Researcher: The target is a hydrolase: MSTPPITGEHGFLLLHGWQNRRPAAHWQSWLADRLTARGHAVTHPQLPEPDDPDLDTWLGELRTHLTASRPRTVVCHSLACLLWLHAAARGLVPAPVDRVLLVAPPSGSVLKGYAEVAAFAPPPVTPAHLAAAATYTRLVAADNDPYCPDGAAAVYAEPLGLPVDVLPGEAHLDLDAGYGSWPSLLDWCLDPSNSTPVTPR

The starting nanobody, numbered sequentially along its chain, is: QVQLQESGGGLVQAGGSLRLSCAASGYTLKLLNVAWYRQAPGKEREFVAAILVFGYTEYADSVKGRFTISRDNAKNTVYLQMNSLKPEDTAVYYCAAHRLGSGPEDYYWGQGTQVTVSS

Computed backbone of the complex, before any changes:
Amino acid sequence: MSTPPITGEHGFLLLHGWQNRRPAAHWQSWLADRLTARGHAVTHPQLPEPDDPDLDTWLGELRTHLTASRPRTVVCHSLACLLWLHAAARGLVPAPVDRVLLVAPPSGSVLKGYAEVAAFAPPPVTPAHLAAAATYTRLVAADNDPYCPDGAAAVYAEPLGLPVDVLPGEAHLDLDAGYGSWPSLLDWCLDPSNSTPVTPR
Amino acid sequence: QVQLQESGGGLVQAGGSLRLSCAASGYTLKLLNVAWYRQAPGKEREFVAAILVFGYTEYADSVKGRFTISRDNAKNTVYLQMNSLKPEDTAVYYCAAHRLGSGPEDYYWGQGTQVTVSS
Repeated sequence: MSTPPITGEHGFLLLHGWQNRRPAAHWQSWLADRLTARGHAVTHPQLPEPDDPDLDTWLGELRTHLTASRPRTVVCHSLACLLWLHAAARGLVPAPVDRVLLVAPPSGSVLKGYAEVAAFAPPPVTPAHLAAAATYTRLVAADNDPYCPDGAAAVYAEPLGLPVDVLPGEAHLDLDAGYGSWPSLLDWCLDPSNSTPVTPR
Repeated sequence: QVQLQESGGGLVQAGGSLRLSCAASGYTLKLLNVAWYRQAPGKEREFVAAILVFGYTEYADSVKGRFTISRDNAKNTVYLQMNSLKPEDTAVYYCAAHRLGSGPEDYYWGQGTQVTVSS
């Protein structure tokens, strides 16, 4: 039978991507509200200079939030997925979080086309790096994400051995794709067994 | 700080063509999602076409095959080539642009350009 809920610090850390100022309509803002309404601690920080982000600065912010709030679940969208991969590759997560959800990571080839985010291109990260950073890591991506044209399952999940939910036709899983709410992702967050599938909004 | 200026509208006979331009200042359109919307008198503003940062394009069903959206980064301009125009295409056409993670309140809008298609 499933493990009973763990007492003590419970928490979610929600990390936005490039050019994002946490608009109220975005699914991450919606998720923060829904989780907070259910009594969970949620941190959804504004990472600095989101139009022209500095990787080392964002890594420092991540380390601060991991230390201060000690979240059990980390949810990354878009560029924040690469932030997590860099943190894992550099050993910046000293003890693993319980789980990480990587949503719609852009490919290195796309990132390298833009000076503002080229430094976030995927590092030489391994499954061992990811295991040291999180007990469980899972990828969610569409099969037609314009920021990952070769498909995130092939670019990230297969080489890294990650479980993946592929959502047909859902593009970048952002506001332009209609992602203002996302009930199955909330259900996944509330399910400690990690068995709930993430499906389209 | 992004400012958008539409141009290229006018009066055209049905079956004709027009090319609308959306020129930007204050920021490069290469880094923005850009879309055209239109609004006819007494109707809701409706989506026409979009070109995303990576170059992905999308079209409303009513214009597929007739309209083409494109971007010229050197001129910091997005175009809407409108072919086989019909009287129902008559509207004010608006250019809109936004950052990837912005919400609707933070979209940049041009002032619009009138397209009138006569029979």

Modeller: All structures and binding outcomes here are computed predictions, not experimental measurements.

Researcher: Would a nanobody with Y27N, K30Y, L52H and S102F beat the starting design at binding?

Modeller: Probably not; it is predicted to fall far short. Originally, binder Lys30 rests against target Tyr114 and binder Leu52 against target Pro146, while the other swapped residues only graze the surface. The variant has no reliable placement, and no single swap can be blamed. The start remains the reference, our best design so far.

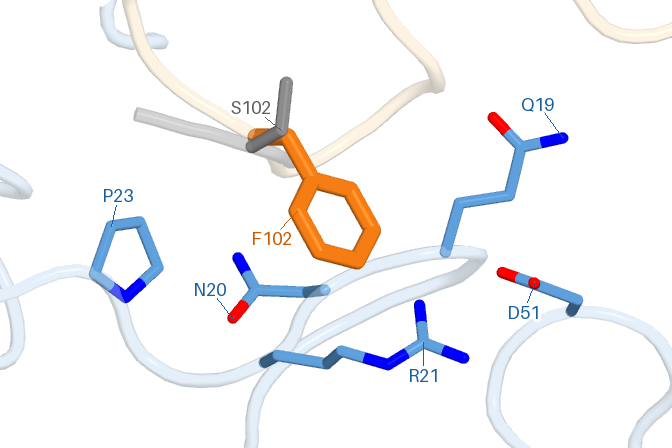
S102F overlaid on the reference pose near target Gln19 and Pro23, with the old side chain gray, the new orange and target residues blue. Here and below, any dashes link polar atoms that lie close in one sampled model; the description keeps to bonds found in a majority of the models.

Researcher: Is K30I alone an upgrade or a downgrade for binding?

Modeller: A large predicted downgrade, with no dependable pose. Branched, uncharged isoleucine may lack the reach or charge that suits lysine to its place beside target Tyr114.

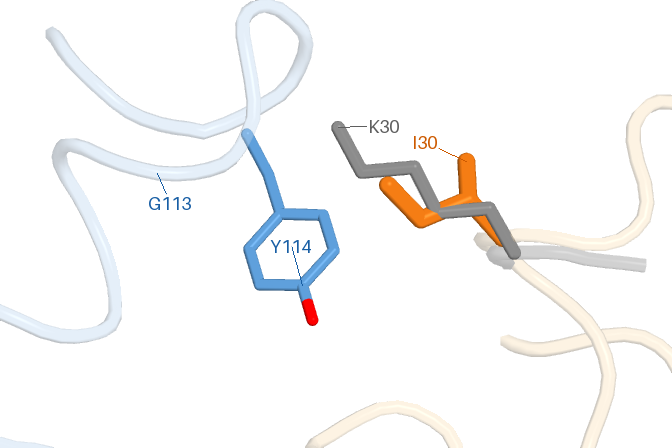
K30I overlaid on the reference pose beside target Gly113 and Tyr114.

Researcher: Do N33W and F54G improve the fit?

Modeller: No, modelled binding worsens sharply. Binder Asn33 hydrogen-bonds to target Asp176, and binder Phe54 lies against target Val110 and Tyr147. The new contacts are uncertain, but tryptophan could crowd a polar site, and glycine leaves no side chain for packing.

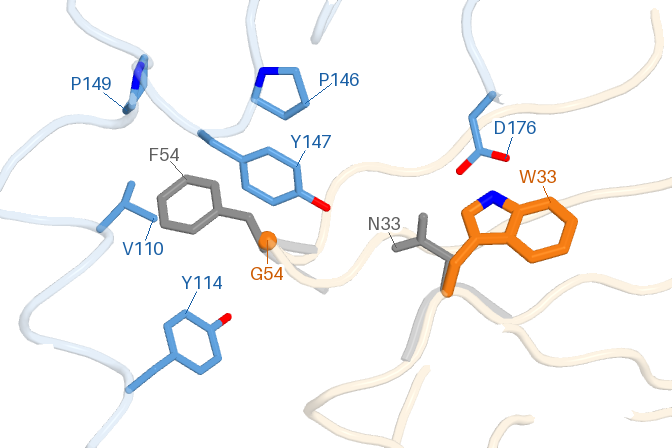
F54G and N33W overlaid on the reference pose near target Val110, Tyr147 and Asp176.

Researcher: Would K30W, N33K, L52R and G101N together beat the reference?

Modeller: Probably not; weaker binding is expected. This trial alters side chains that meet target Tyr114, Asp176 and Pro146, and replaces a flexible glycine. Without a trustworthy pose, the cause stays open.

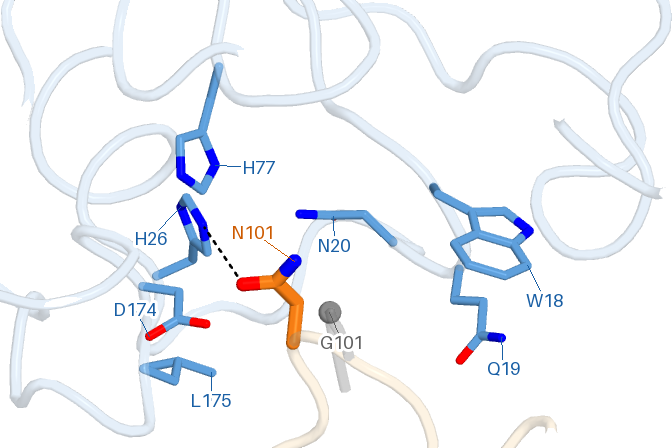
G101N among target Asn20, His26 and Asp174.

Researcher: Is H98T a step up or down?

Modeller: A long step down in predicted binding. Binder His98 hydrogen-bonds to target Asp176. Threonine may be too short to bridge that gap, though its placement is unresolved.

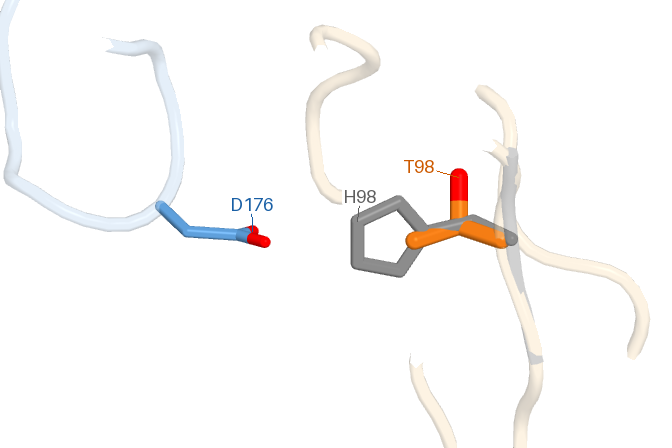
H98T overlaid on the reference pose beside target Asp176.

Researcher: Does G101W improve complementarity?

Modeller: No, computed binding is far worse. Binder Gly101, in the CDR3 loop, skims the target loop around Trp18 to Arg21. No convincing pose emerges with tryptophan, perhaps because its rings need too much room.

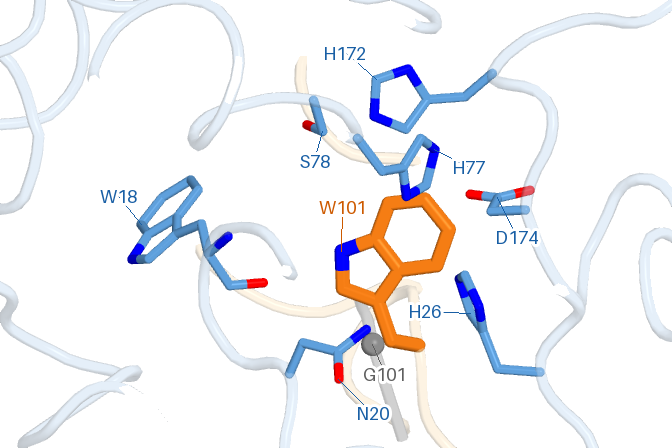
G101W overlaid on the reference pose near target Trp18, Asn20 and His26.

Researcher: If built, would a variant with L52F, L100S, G101A and G103F bind better?

Modeller: Probably not; it is expected to trail badly, so the start is still the reference. Binder Leu100 nestles against target Trp18, Gln19 and Tyr147, packing that small, polar serine would plausibly sacrifice. With several swaps and no settled pose, that is only one possibility.

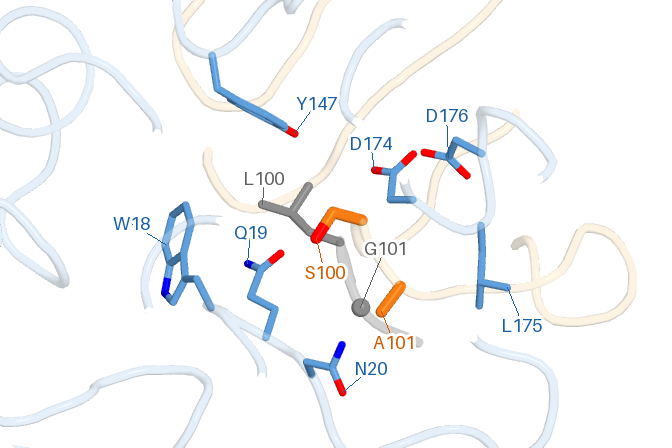
L100S and G101A near target Trp18, Gln19 and Tyr147.

Researcher: Are L31V, F54I, H98W and G101D an upgrade or a downgrade?

Modeller: A predicted upgrade, and all four enter the reference. Where glycine only skimmed, binder Asp101 hydrogen-bonds to target Asn20, His26 and the Leu175 backbone. Its compact carboxylate is a good acceptor, which may outweigh repulsion from nearby target Asp174.

Binder Val31 keeps leucine's contacts with target Trp18 and Gln19 but packs less widely. Binder Ile54 retains target Tyr147 and trades Val110 for Pro146, while binder Trp98 merely brushes target Asp176, histidine's former hydrogen-bond partner. The aspartate is a tempting explanation, but this trial doesn't isolate it.

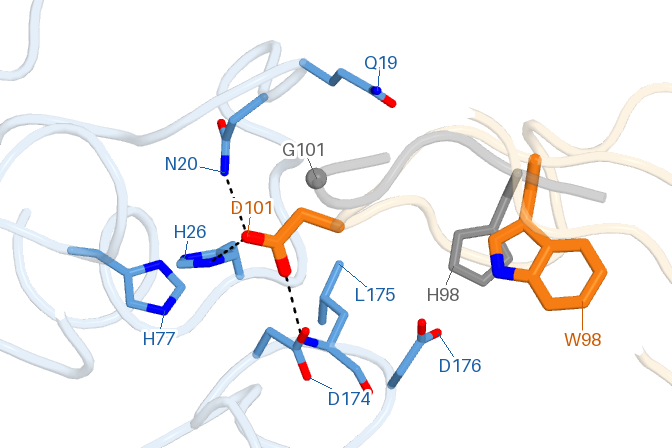
G101D and H98W near target Asn20, His26, Leu175 and Asp176.

Researcher: Do K30T and I54M make the surfaces match better?

Modeller: No, predicted binding drops steeply, and the pose is uncertain. Threonine shortens and neutralizes the side chain beside target Tyr114, while methionine puts a more flexible one by target Pro146 and Tyr147. Either could be costly.

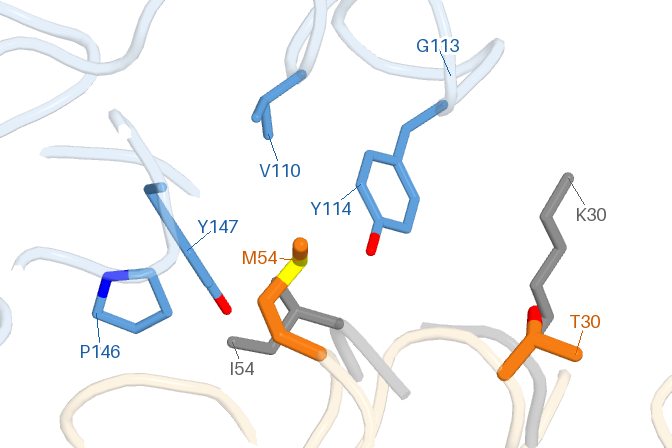
I54M and K30T near target Tyr114, Pro146 and Tyr147.

Researcher: Would L52R alone outperform the reference?

Modeller: Most likely, yes; predicted binding improves, and the swap is kept. Binder Leu52 has no stable partner in the reference, whereas arginine lies against target Asp176 and forms a salt bridge. Length and positive charge probably both help. The same swap appeared in an earlier losing combination, so a group's result needn't apply to each member.

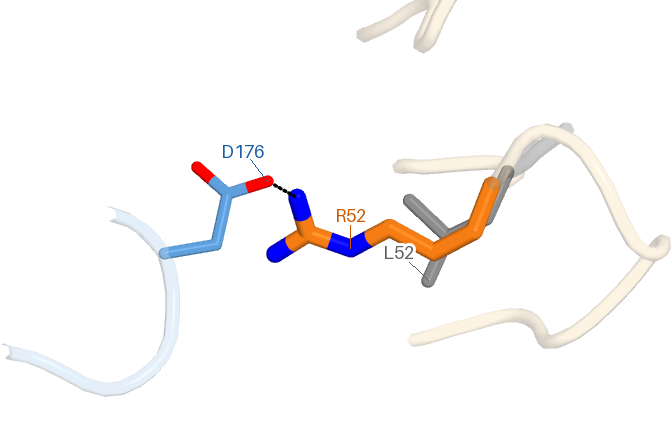
L52R beside target Asp176.

Researcher: Do L32Y, R99Y, S102F and Y107H move binding up or down?

Modeller: Far down, by prediction, with no clear pose. Binder Arg99 forms a salt bridge with target Asp51, which tyrosine cannot do. The other replaced residues touch the target only lightly, though added bulk at binder positions 32 and 102 might also interfere.

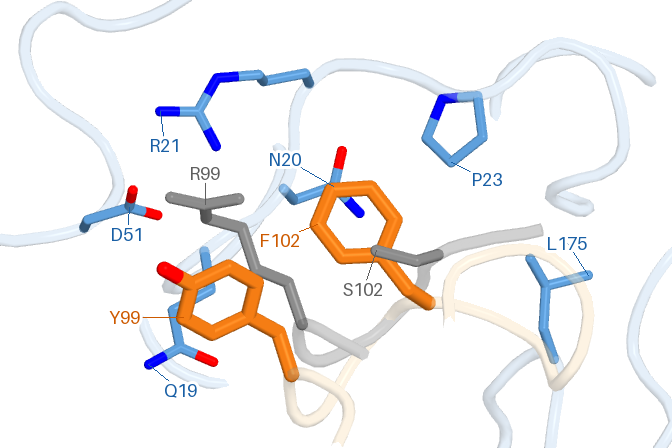
R99Y and S102F near target Arg21, Asp51 and Leu175.

Researcher: Do K30R and V53I improve complementarity?

Modeller: Yes, modelled binding improves, and both join the reference. Binder Lys30 touches target Tyr114 and hydrogen-bonds to the target's Gly113 backbone; arginine exchanges these for a salt bridge with target Glu116. Binder Ile53 preserves valine's packing and backbone hydrogen bond with target Tyr114, and binder Leu100 gains contact with target Tyr147. The charge pair may help, but neither swap is tested alone.

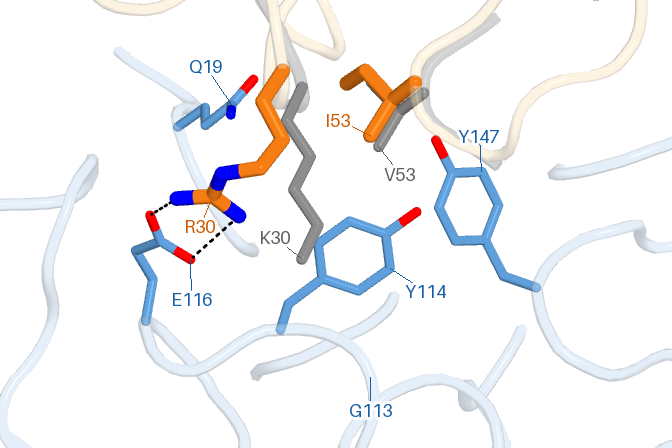
V53I and K30R near target Gly113, Tyr114 and Glu116.

Researcher: Would adding Y27K and V31R beat that design?

Modeller: Probably not; binding is predicted to be much weaker. Binder Lys27 replaces tyrosine's packing against target Asp51 with a salt bridge, and binder Arg31 pairs with target Glu116. However, valine's packing against target Trp18 and Tyr114 disappears, as does that of binder Arg99 against target Asp51 and binder Leu100 against target Tyr147. Both acids already have partners in the reference, so extra charges may not repay the lost fit.

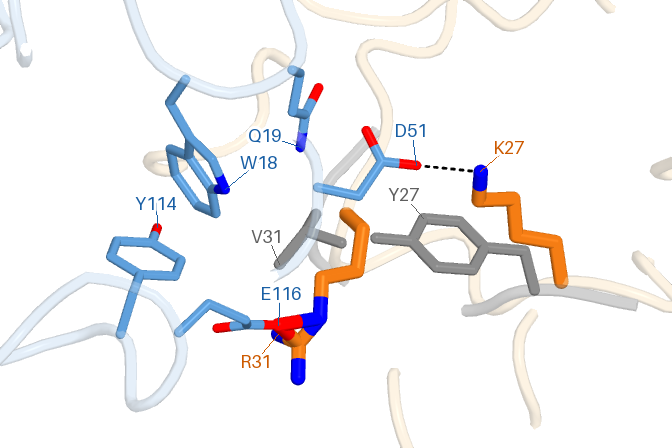
V31R and Y27K near target Trp18, Asp51 and Glu116.

Researcher: Is R99Y by itself an upgrade or a downgrade?

Modeller: A large computed downgrade. Tyrosine still meets target Gln19, Arg21 and Asp51, but a hydrogen bond replaces the salt bridge. Elsewhere, binder Tyr56 and Asp101 lose packing against target Pro146 and Asn20, respectively, and binder Trp98 loses the hydrogen bond it now makes to target Asp176. Arginine seems to steady the wider interface, despite the like charge of target Arg21.

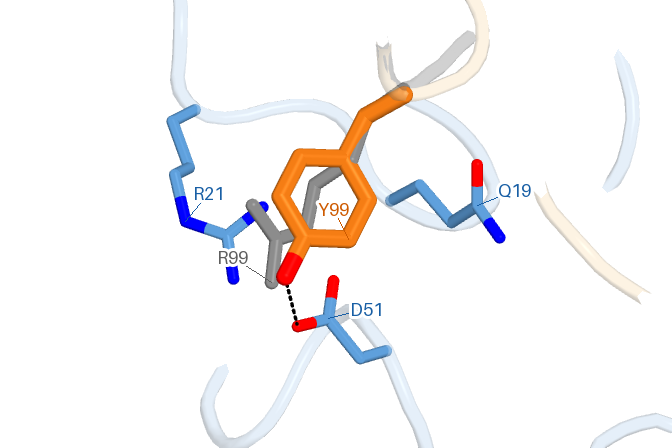
R99Y among target Gln19, Arg21 and Asp51.

Researcher: Do V31W, R52G, I54F and Y56V give a better fit?

Modeller: No, expected binding is far poorer, with no credible placement. Glycine removes a salt bridge to target Asp176, while the other swaps reshape packing against target Trp18, Tyr114, Pro146 and Tyr147. Their effects can't be separated.

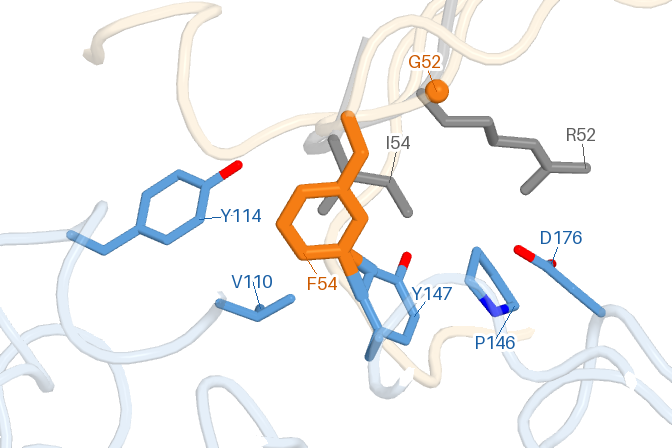
I54F and R52G near target Pro146, Tyr147 and Asp176.

Researcher: Would R99N with D101I bind better than the reference?

Modeller: Probably not; predictions put it far behind. Its contacts are unresolved, but asparagine lacks the charge to pair with target Asp51, and isoleucine's side chain cannot hydrogen-bond to target Asn20 or His26. Both losses may matter.

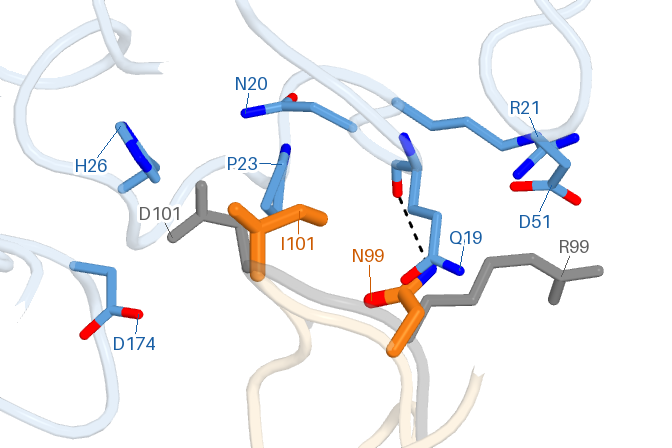
D101I and R99N near target Asn20, His26 and Asp51.

Researcher: Which design is best overall?

Modeller: The one carrying K30R, L31V, L52R, V53I, F54I, H98W and G101D, with a confidently modelled interface and far better predicted binding than the start: QVQLQESGGGLVQAGGSLRLSCAASGYTLRVLNVAWYRQAPGKEREFVAAIRIIGYTEYADSVKGRFTISRDNAKNTVYLQMNSLKPEDTAVYYCAAWRLDSGPEDYYWGQGTQVTVSS

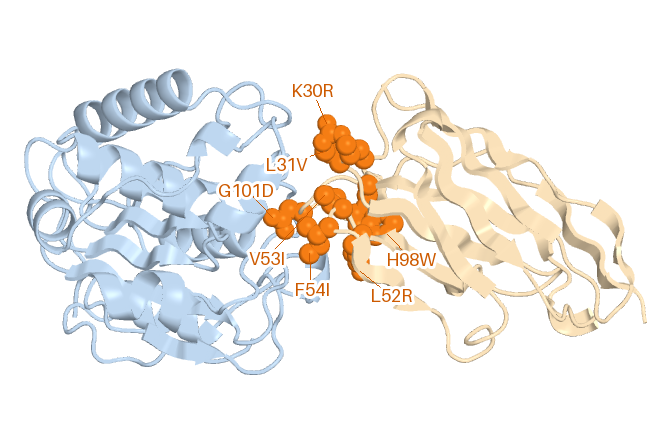
The final complex, with the target pale blue, the binder pale orange and side chains that differ from the start as orange spheres.

Researcher: What does this target want from a binder?

Modeller: The predictions favor arginines at binder positions 30, 52 and 99, facing target Glu116, Asp176 and Asp51, respectively; single swaps support the latter two. They also favor a compact acceptor, aspartate, at binder position 101, and a hydrogen-bonding ring at 98 that reaches target Asp176.

Around these, binder Val31, Ile53, Ile54, Tyr56 and Leu100 supply hydrophobic packing across target Trp18, Tyr114, Pro146 and Tyr147, supported by backbone hydrogen bonds to target Gln19 and Tyr114. On the binder, the predictions discourage isoleucine at 30, threonine at 98, loss of charge at 99, great bulk at 101, and extra salt bridges that come at the expense of packing.